# Fitting a Minibinder to Cytidylate Kinase

A methionine lies on a helix of bacterial cytidylate kinase, among hydrophobic neighbours bordered by charged side chains. What should an 80-residue, two-helix minibinder set against such a surface? Every structure and outcome here is a model's prediction rather than an experimental finding.

Target: MDRQLIISVGREFGSGGHVIAEALAERFHLALYDSNLLEHIAQEKNIDHGELKKFDEKPKNKLLSRTVRGYSSSAQENLANMQFEYLRKKAADGESFVVVGRCAETKLKDFPGLISFFILGDREKKAERVMQVYGVSKEEAIHMMEREDWERKTYHNYYCKGKWGDSRNYDFSINSSRLGIEGTIDILEGYVKTLANVCIHAKIKEKV

Starting binder: GVSEEDEEEYEKLRKKLNELFDEHDKAFDIFVEKTKNSSNPDDLKKFKKKLDELLDEMIKIFVEIQKLEEKFEDEDELES

Backbone model:
Amino acid sequence: MDRQLIISVGREFGSGGHVIAEALAERFHLALYDSNLLEHIAQEKNIDHGELKKFDEKPKNKLLSRTVRGYSSSAQENLANMQFEYLRKKAADGESFVVVGRCAETKLKDFPGLISFFILGDREKKAERVMQVYGVSKEEAIHMMEREDWERKTYHNYYCKGKWGDSRNYDFSINSSRLGIEGTIDILEGYVKTLANVCIHAKIKEKV
Amino acid sequence: GVSEEDEEEYEKLRKKLNELFDEHDKAFDIFVEKTKNSSNPDDLKKFKKKLDELLDEMIKIFVEIQKLEEKFEDEDELES
Repeated sequence: MDRQLIISVGREFGSGGHVIAEALAERFHLALYDSNLLEHIAQEKNIDHGELKKFDEKPKNKLLSRTVRGYSSSAQENLANMQFEYLRKKAADGESFVVVGRCAETKLKDFPGLISFFILGDREKKAERVMQVYGVSKEEAIHMMEREDWERKTYHNYYCKGKWGDSRNYDFSINSSRLGIEGTIDILEGYVKTLANVCIHAKIKEKV
Repeated sequence: GVSEEDEEEYEKLRKKLNELFDEHDKAFDIFVEKTKNSSNPDDLKKFKKKLDELLDEMIKIFVEIQKLEEKFEDEDELES
């Protein structure tokens, strides 16, 4: 009630980070903002979702080619900035939620209720998961992993000073291949609960 | 078709949107500072309202920009 909880989940492609984020949202009864962030914006503002979809979280060489008369601006950059400010507004309103990517560990770093995670995995284990989930060959899976992680890194590092996946930028970085996805969820849930207990004790002391 | 007026409006809207992002970023920083200094609830409510108003305006401008970009893309497709 008085304790805002925001969980940000950065992740490597194939690590199970999105599944982990979904599970944390379910266990803590929180809204989940992921690829549906544009849908939330569109619904809240009565905008057709299709108008926003094409500019979602992708690196674009077009950002470099769309400098017009000294202004560094593009549709992709404008969309990213709007999403950052939407998340900041939700956080300022006191909302609790889980967010996947979107530089949230950086953009929301000033909120004491933020807990930031980064999910990585062993290359072979990620490839096996991608093969199963997408029904692709190992060669295709590795290509997808390299492309998707390149896109995530490029996006993040364009909008943030900290480097994507650098453990210094997150409260807790974990390799999901060691415990598996379920074991990772259990550990991260415990981490969140432990921090919540610390906040409860600190608030009691402040009242005294 | 795409006119010079459309291109001028596009530039104007982009400039305005960038100004709104800057304003929101500054208002957000002030809001964060106020929460750290235990400001009274009325001050915090005022800044939340300001953030809401800026966000709404940013979204309106963004939608107008998207309408113009869609118009530009349709013209390019017809020409190709």

All mutations are in the binder. Each variant is built on, and compared with, the best design so far, called the reference.

## Helix 2 and the central patch

Binder Lys48 only grazes target Ala92 and Asp93. Is K48R bad news for binding?

Result: No, predicted binding rises, and this becomes the reference. Arg48 hydrogen-bonds to the backbone of target Ala92, probably helped by arginine's longer reach.

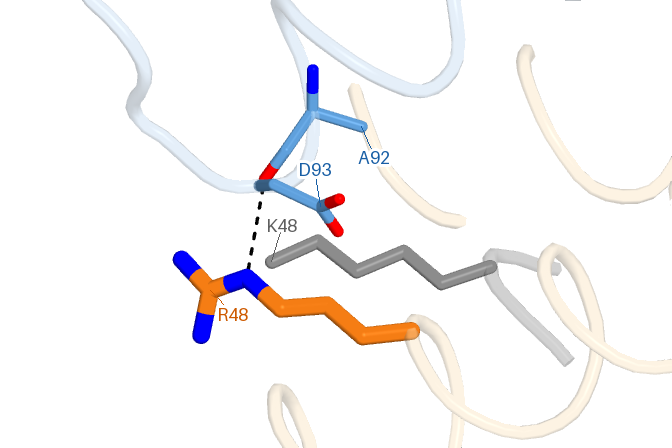
K48R beside target Ala92 and Asp93, with the old side chain gray, the new one orange and target residues blue. Dashes in these pictures mark polar contacts in a single prediction; some don't hold up in repeat predictions, and the text doesn't count them.

Binder Asp52 forms a salt bridge with target Lys89, Ile59 touches target Ile41 and Lys45, and Glu69 meets target Ala75. Will D52R/I59L/E69L engage the target more strongly?

Result: No, less strongly, by prediction. Both leucines add contacts, but the bridge disappears. Placing positive Arg52 against a lysine may outweigh the extra packing.

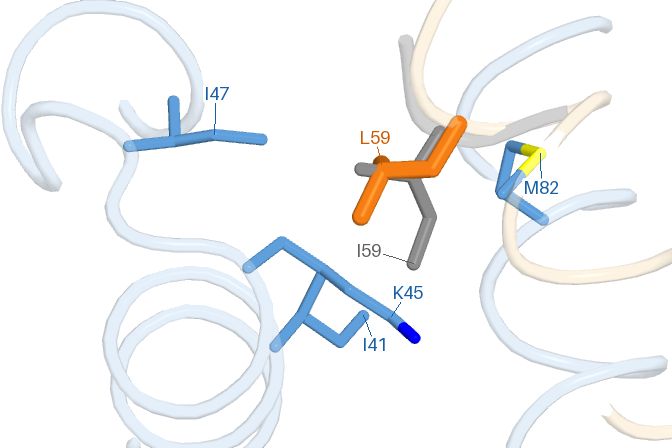
I59L among target Ile41, Lys45, Ile47 and Met82.

Binder Gln66 rests on target Phe55. Will the target be held less tightly after Q66N?

Result: No, about as tightly in the model, so the reference stays. Asn66 still reaches Phe55, suggesting the shorter amide suffices.

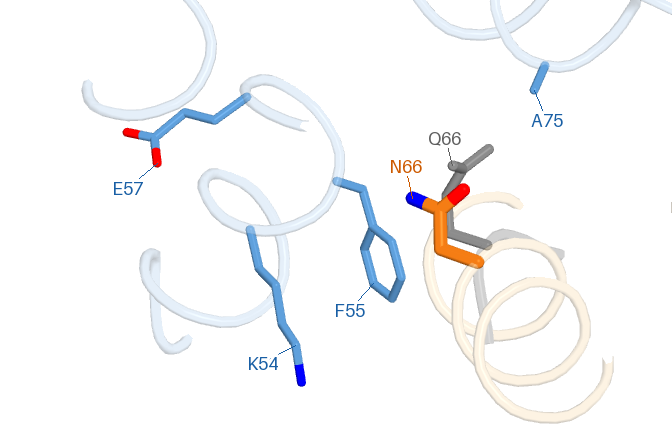
Q66N near target Lys54, Phe55, Glu57 and Ala75.

Binder Phe21 lies against target Asn81 and Met82, while Asp52 pairs with target Lys89. Is F21W/D52E the better binder?

Result: No, it is predicted worse. Glu52 bridges target Lys45 and Lys89, but Trp21 loses the methionine. The larger ring may fit poorly, though neither mutation is tested alone.

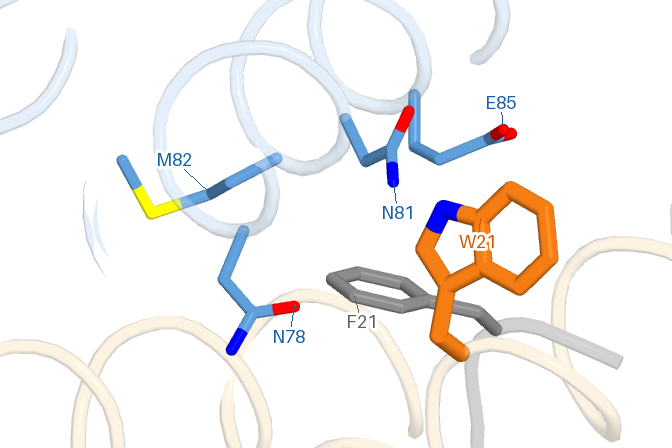
F21W facing target Asn78, Asn81, Met82 and Glu85.

Binder Ile59 contacts target Ile41 and Lys45. Should we worry about trimming it with I59V?

Result: No, predicted binding is essentially unchanged, and the reference stands. Val59 touches target Ile41 and Ile47, apparently a fair exchange.

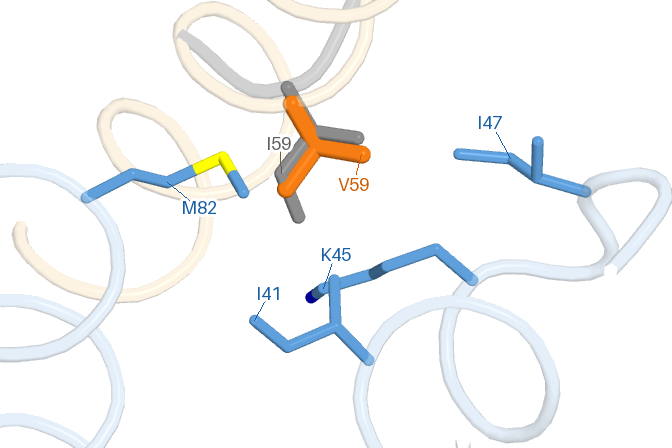
I59V with target Ile41, Lys45, Ile47 and Met82.

## Around the charged rim

Binder Asp52, Glu70 and Asp76 meet target Lys89, Lys54 and Val68, respectively. Does D52W/E70Y/D76W give better affinity than the reference?

Result: No, predicted affinity is far poorer, with no reliable placement of the binder. Trading three acids for bulky aromatics plausibly sacrifices attraction to the target's basic residues.

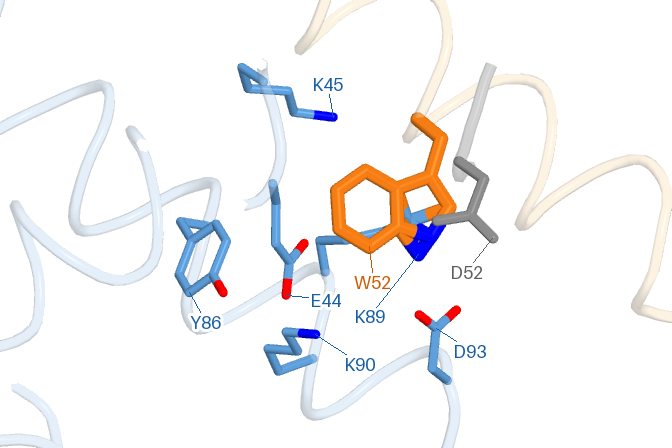
D52W near target Lys45, Tyr86 and Lys89.

Binder Asp25 bridges target Arg88 while sitting near the like-charged Glu85. Binder Val32 and Leu51 touch target Asp110 and Lys89. Does D25T/V32N/L51K spell trouble?

Result: Yes, predicted binding suffers greatly, and the pose becomes uncertain. Removing the bridging acid and setting lysine beside lysine could both contribute.

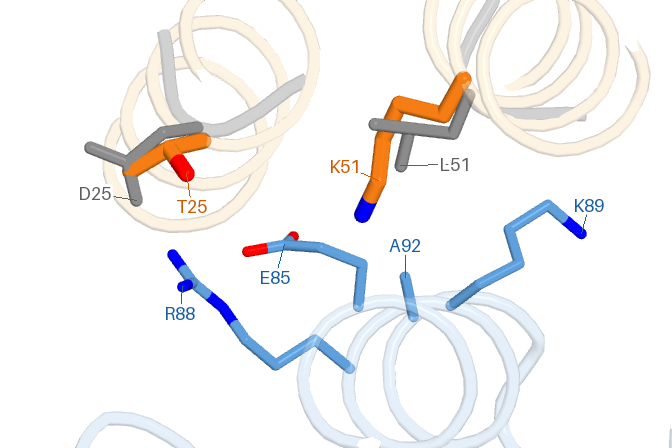
L51K and D25T, laid onto the earlier design's pose, with target Glu85, Arg88, Lys89 and Ala92.

Binder Asp76 leans on target Val68. Will D76L strengthen the grip?

Result: No, the modelled grip is similar, and we keep the reference. Leu76 finds no lasting partner, while a new salt bridge from binder Glu73 to target Lys58 may compensate.

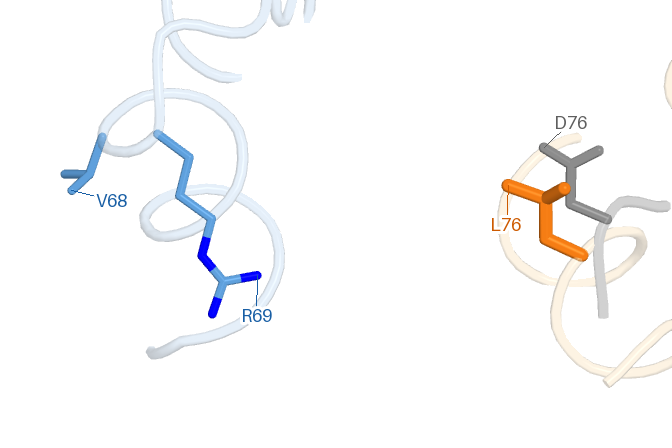
D76L near target Val68 and Arg69.

Binder Asp42 makes no consistent contact with the target. Will D42E loosen binding?

Result: No, computed binding is about equally tight, leaving the reference in place. Glu42 also lacks a partner and keeps the same charge, which probably explains the tie.

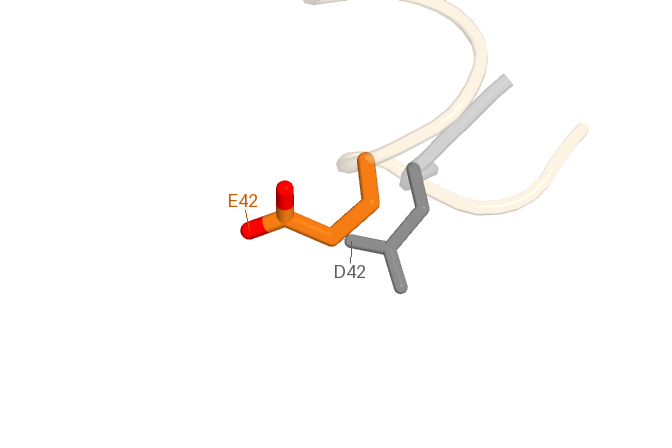
D42E, with no target residue close enough to draw.

Binder Tyr10 touches target Tyr71 and hydrogen-bonds to target Ser74. Binder Arg14 also meets that serine, and Glu79 bridges target Arg69. Is Y10F/R14N/E79D an improvement?

Result: No, it is predicted comparable and is not kept. The binder shifts: Phe10 meets target Val68, while Asn14 touches target Tyr71 and hydrogen-bonds to Asn78. These gains may offset the bridge that Asp79 fails to make.

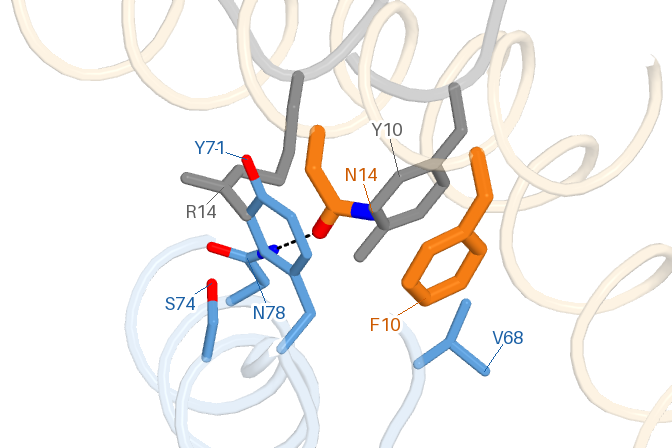
R14N and Y10F beside target Val68, Tyr71, Ser74 and Asn78.

## The hydrophobic centre

Binder His24 hydrogen-bonds to target Glu85, and Phe62 nestles among target Phe55, Asn78, Leu79 and Met82. Should H24Y/F62S worry us?

Result: Yes, binding is predicted to worsen sharply, and no dependable pose emerges. Small, polar serine probably leaves the hydrophobic patch uncovered, although Tyr24 may share the blame.

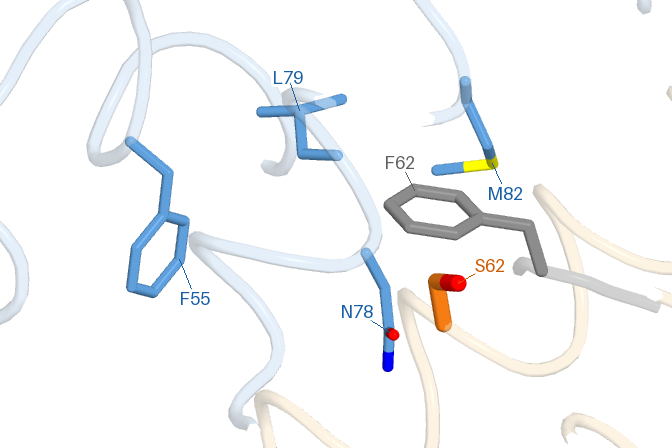
F62S among target Phe55, Asn78, Leu79 and Met82.

Along from Phe62 and its patch, binder Gln66 touches target Phe55 and Glu70 touches target Lys54. Does F62Y/Q66F/E70N raise affinity?

Result: No, expected affinity is poorer. Burying tyrosine's hydroxyl could be costly, but without a trustworthy pose, contacts cannot settle the cause.

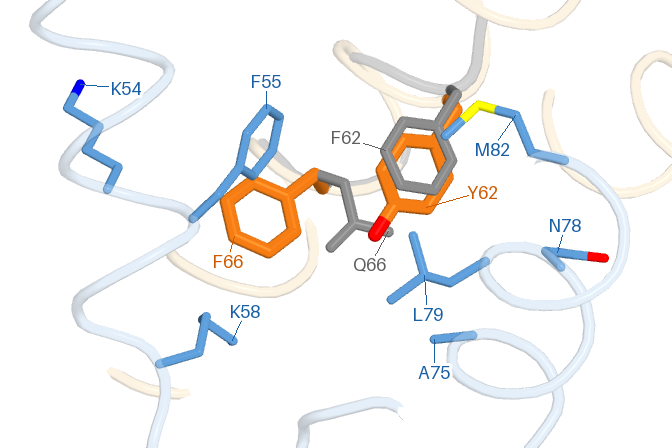
F62Y and Q66F near target Phe55, Ala75, Leu79 and Met82.

Binder Phe28 covers target Arg88 and Phe111, Leu55 lies on target Tyr86 and Lys89, and Phe62 fills the central patch. Is F28I/L55E/F62L bad news?

Result: Yes, predicted binding falls steeply, with no convincing docked arrangement. Losing two rings and adding charge at a packed position likely erodes the hydrophobic face.

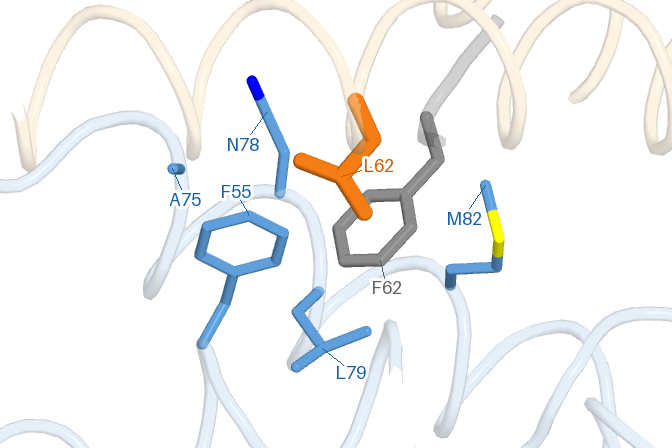
F62L with target Phe55, Ala75, Asn78, Leu79 and Met82.

## Across both helices

Binder Glu19 has no regular target partner, and Asp29 just brushes target Arg88. Will E19N/D29Y engage the target more strongly?

Result: Yes, more strongly in the prediction, and both mutations carry forward. Tyr29 hydrogen-bonds to Arg88, and binder Met58 reaches target Met82. These contacts may explain the gain, though Asn19, still unengaged, could matter through lost charge.

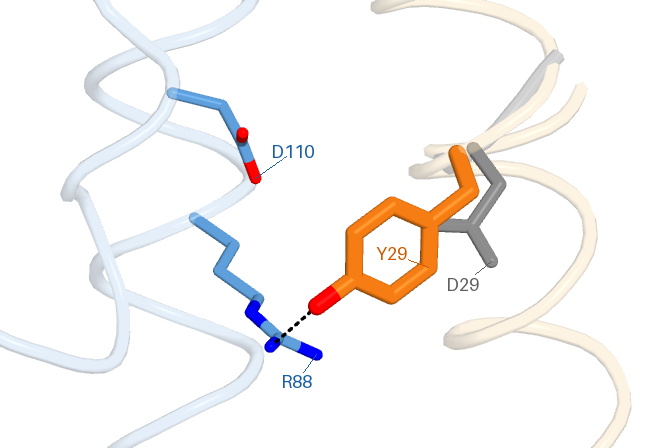
D29Y beside target Arg88 and Asp110.

Binder Ala27 lacks a stable target contact, Asp52 now bridges target Lys45 and Lys89, and Val63 skims target Glu51, Leu52 and Phe55. Will the target be bound less tightly after A27V/D52E/V63L?

Result: No, far more tightly, as computed, making this the reference. Leu63 reaches target Ile47, Glu52 keeps both bridges despite nearby target Glu44 and Asp93, and Val27 stays unengaged. Binder Val32, Thr35 and Ile59 gain target Phe111, Pro112 and Ile47, respectively, while some packing on target Met82 and Ile41 is lost. Broader coverage may explain the gain. D52E also appeared in a losing variant, so we cannot credit it alone.

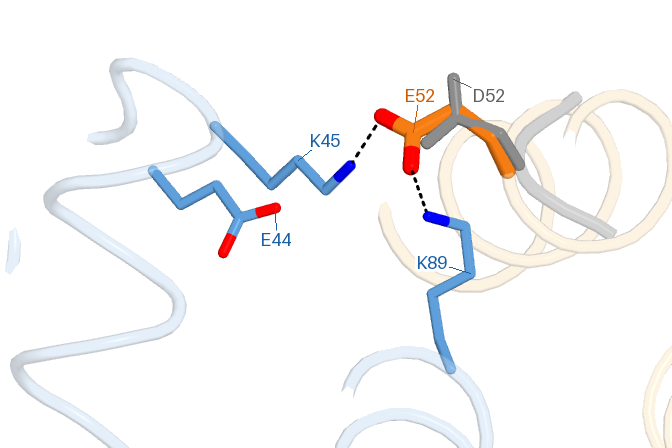
D52E with target Glu44, Lys45 and Lys89.

Binder Tyr10 touches target Tyr71, Phe31 covers target Ala92 and Phe111, and Leu55 meets target Lys45, Tyr86 and Lys89. Is Y10H/F31A/L55N the better binder?

Result: No, it is predicted far worse. His10 disengages, Ala31 scarcely reaches Ala92, and Asn55 retains only Lys89. Lost hydrophobic packing along the interface is the likely cause.

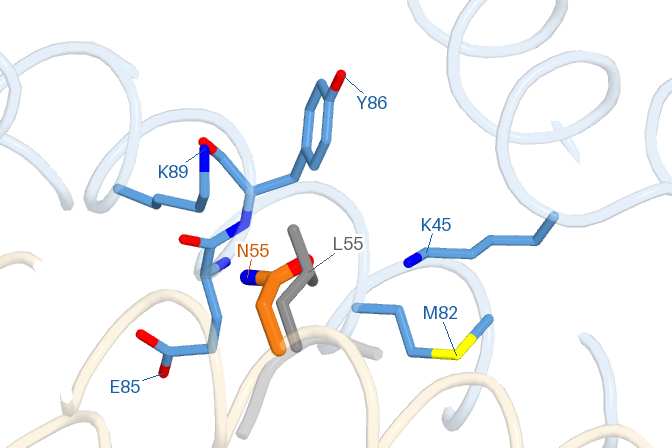
L55N near target Lys45, Met82, Glu85, Tyr86 and Lys89.

Binder Glu11 has no persistent target contact, while His24 and Met58 both touch target Glu85, the histidine adding a hydrogen bond. Should we fear that E11P/H24F/M58I will wreck binding?

Result: No, it is expected to enhance binding, and all three mutations join the reference. Pro11 meets target Tyr71, Phe24 lies along target Glu85 and Arg88, and Ile58 contacts target Met82. Binder Arg14 also gains a hydrogen bond to the backbone of target Ser72. Together, these contacts seem to repay the histidine's lost bond.

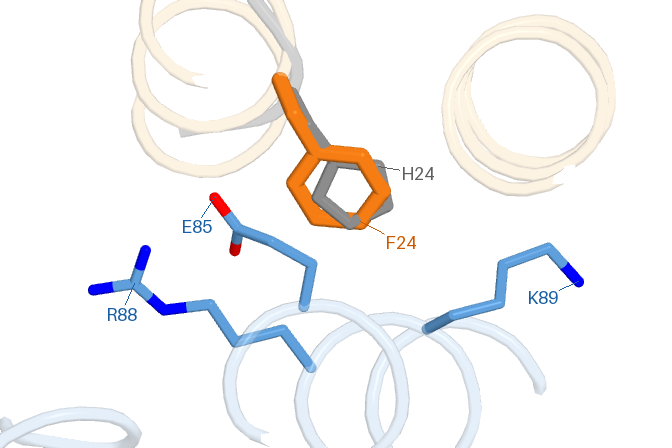
H24F beside target Glu85, Arg88 and Lys89.

Binder Lys67 has no settled target partner, and Asp76 now bridges target Arg69. Does K67Y/D76L give better affinity than the reference?

Result: No, modelled affinity is far poorer, and the placement is unreliable. D76L alone was neutral earlier, when Asp76 lacked this bridge. The acid may have become important, or Tyr67 may do harm of its own.

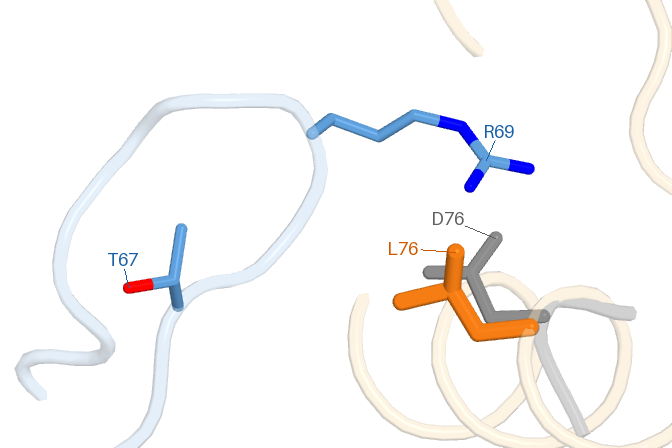
D76L, laid onto the earlier design's pose, near target Thr67 and Arg69.

## The whole interface

The best design carries E11P/E19N/H24F/A27V/D29Y/K48R/D52E/M58I/V63L and is predicted to bind far better than the start, with a confidently modelled interface.

Final binder: GVSEEDEEEYPKLRKKLNNLFDEFDKVFYIFVEKTKNSSNPDDLKKFRKKLEELLDEIIKIFLEIQKLEEKFEDEDELES

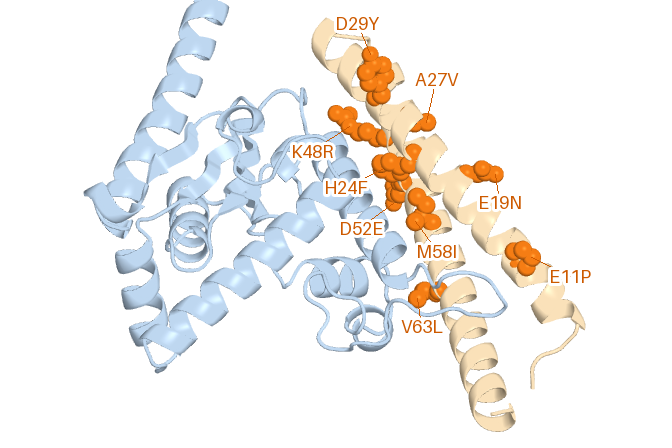
The final complex, with the target pale blue, the binder pale orange and side chains that differ from the start as orange spheres.

What, then, does this target want? The predictions favor a hydrophobic face around target Met82, with phenylalanines at binder positions 21 and 62 and aliphatic side chains at 55, 58, 59 and 63. Binder Phe24, Phe28 and Phe31 extend that face toward target Arg88 and Phe111. Valine is tolerated at binder position 59, as is asparagine at 66.

Around the edge, they favor binder Arg48 reaching the backbone of target Ala92, and acids opposite basic residues: binder Asp25 by target Arg88, Glu52 and Asp56 by target Lys89 and Lys45, and Asp76 by target Arg69. Binder Tyr29 is retained, although its hydrogen bond does not persist in the final model.

They argue against shrinking the packed side chains or making them polar, enlarging binder Phe21, placing positive charge beside target Lys89, and stripping away bridging acids. Most of these lessons come from grouped mutations and remain inferences, since K48R is the only predicted gain isolated to a single change.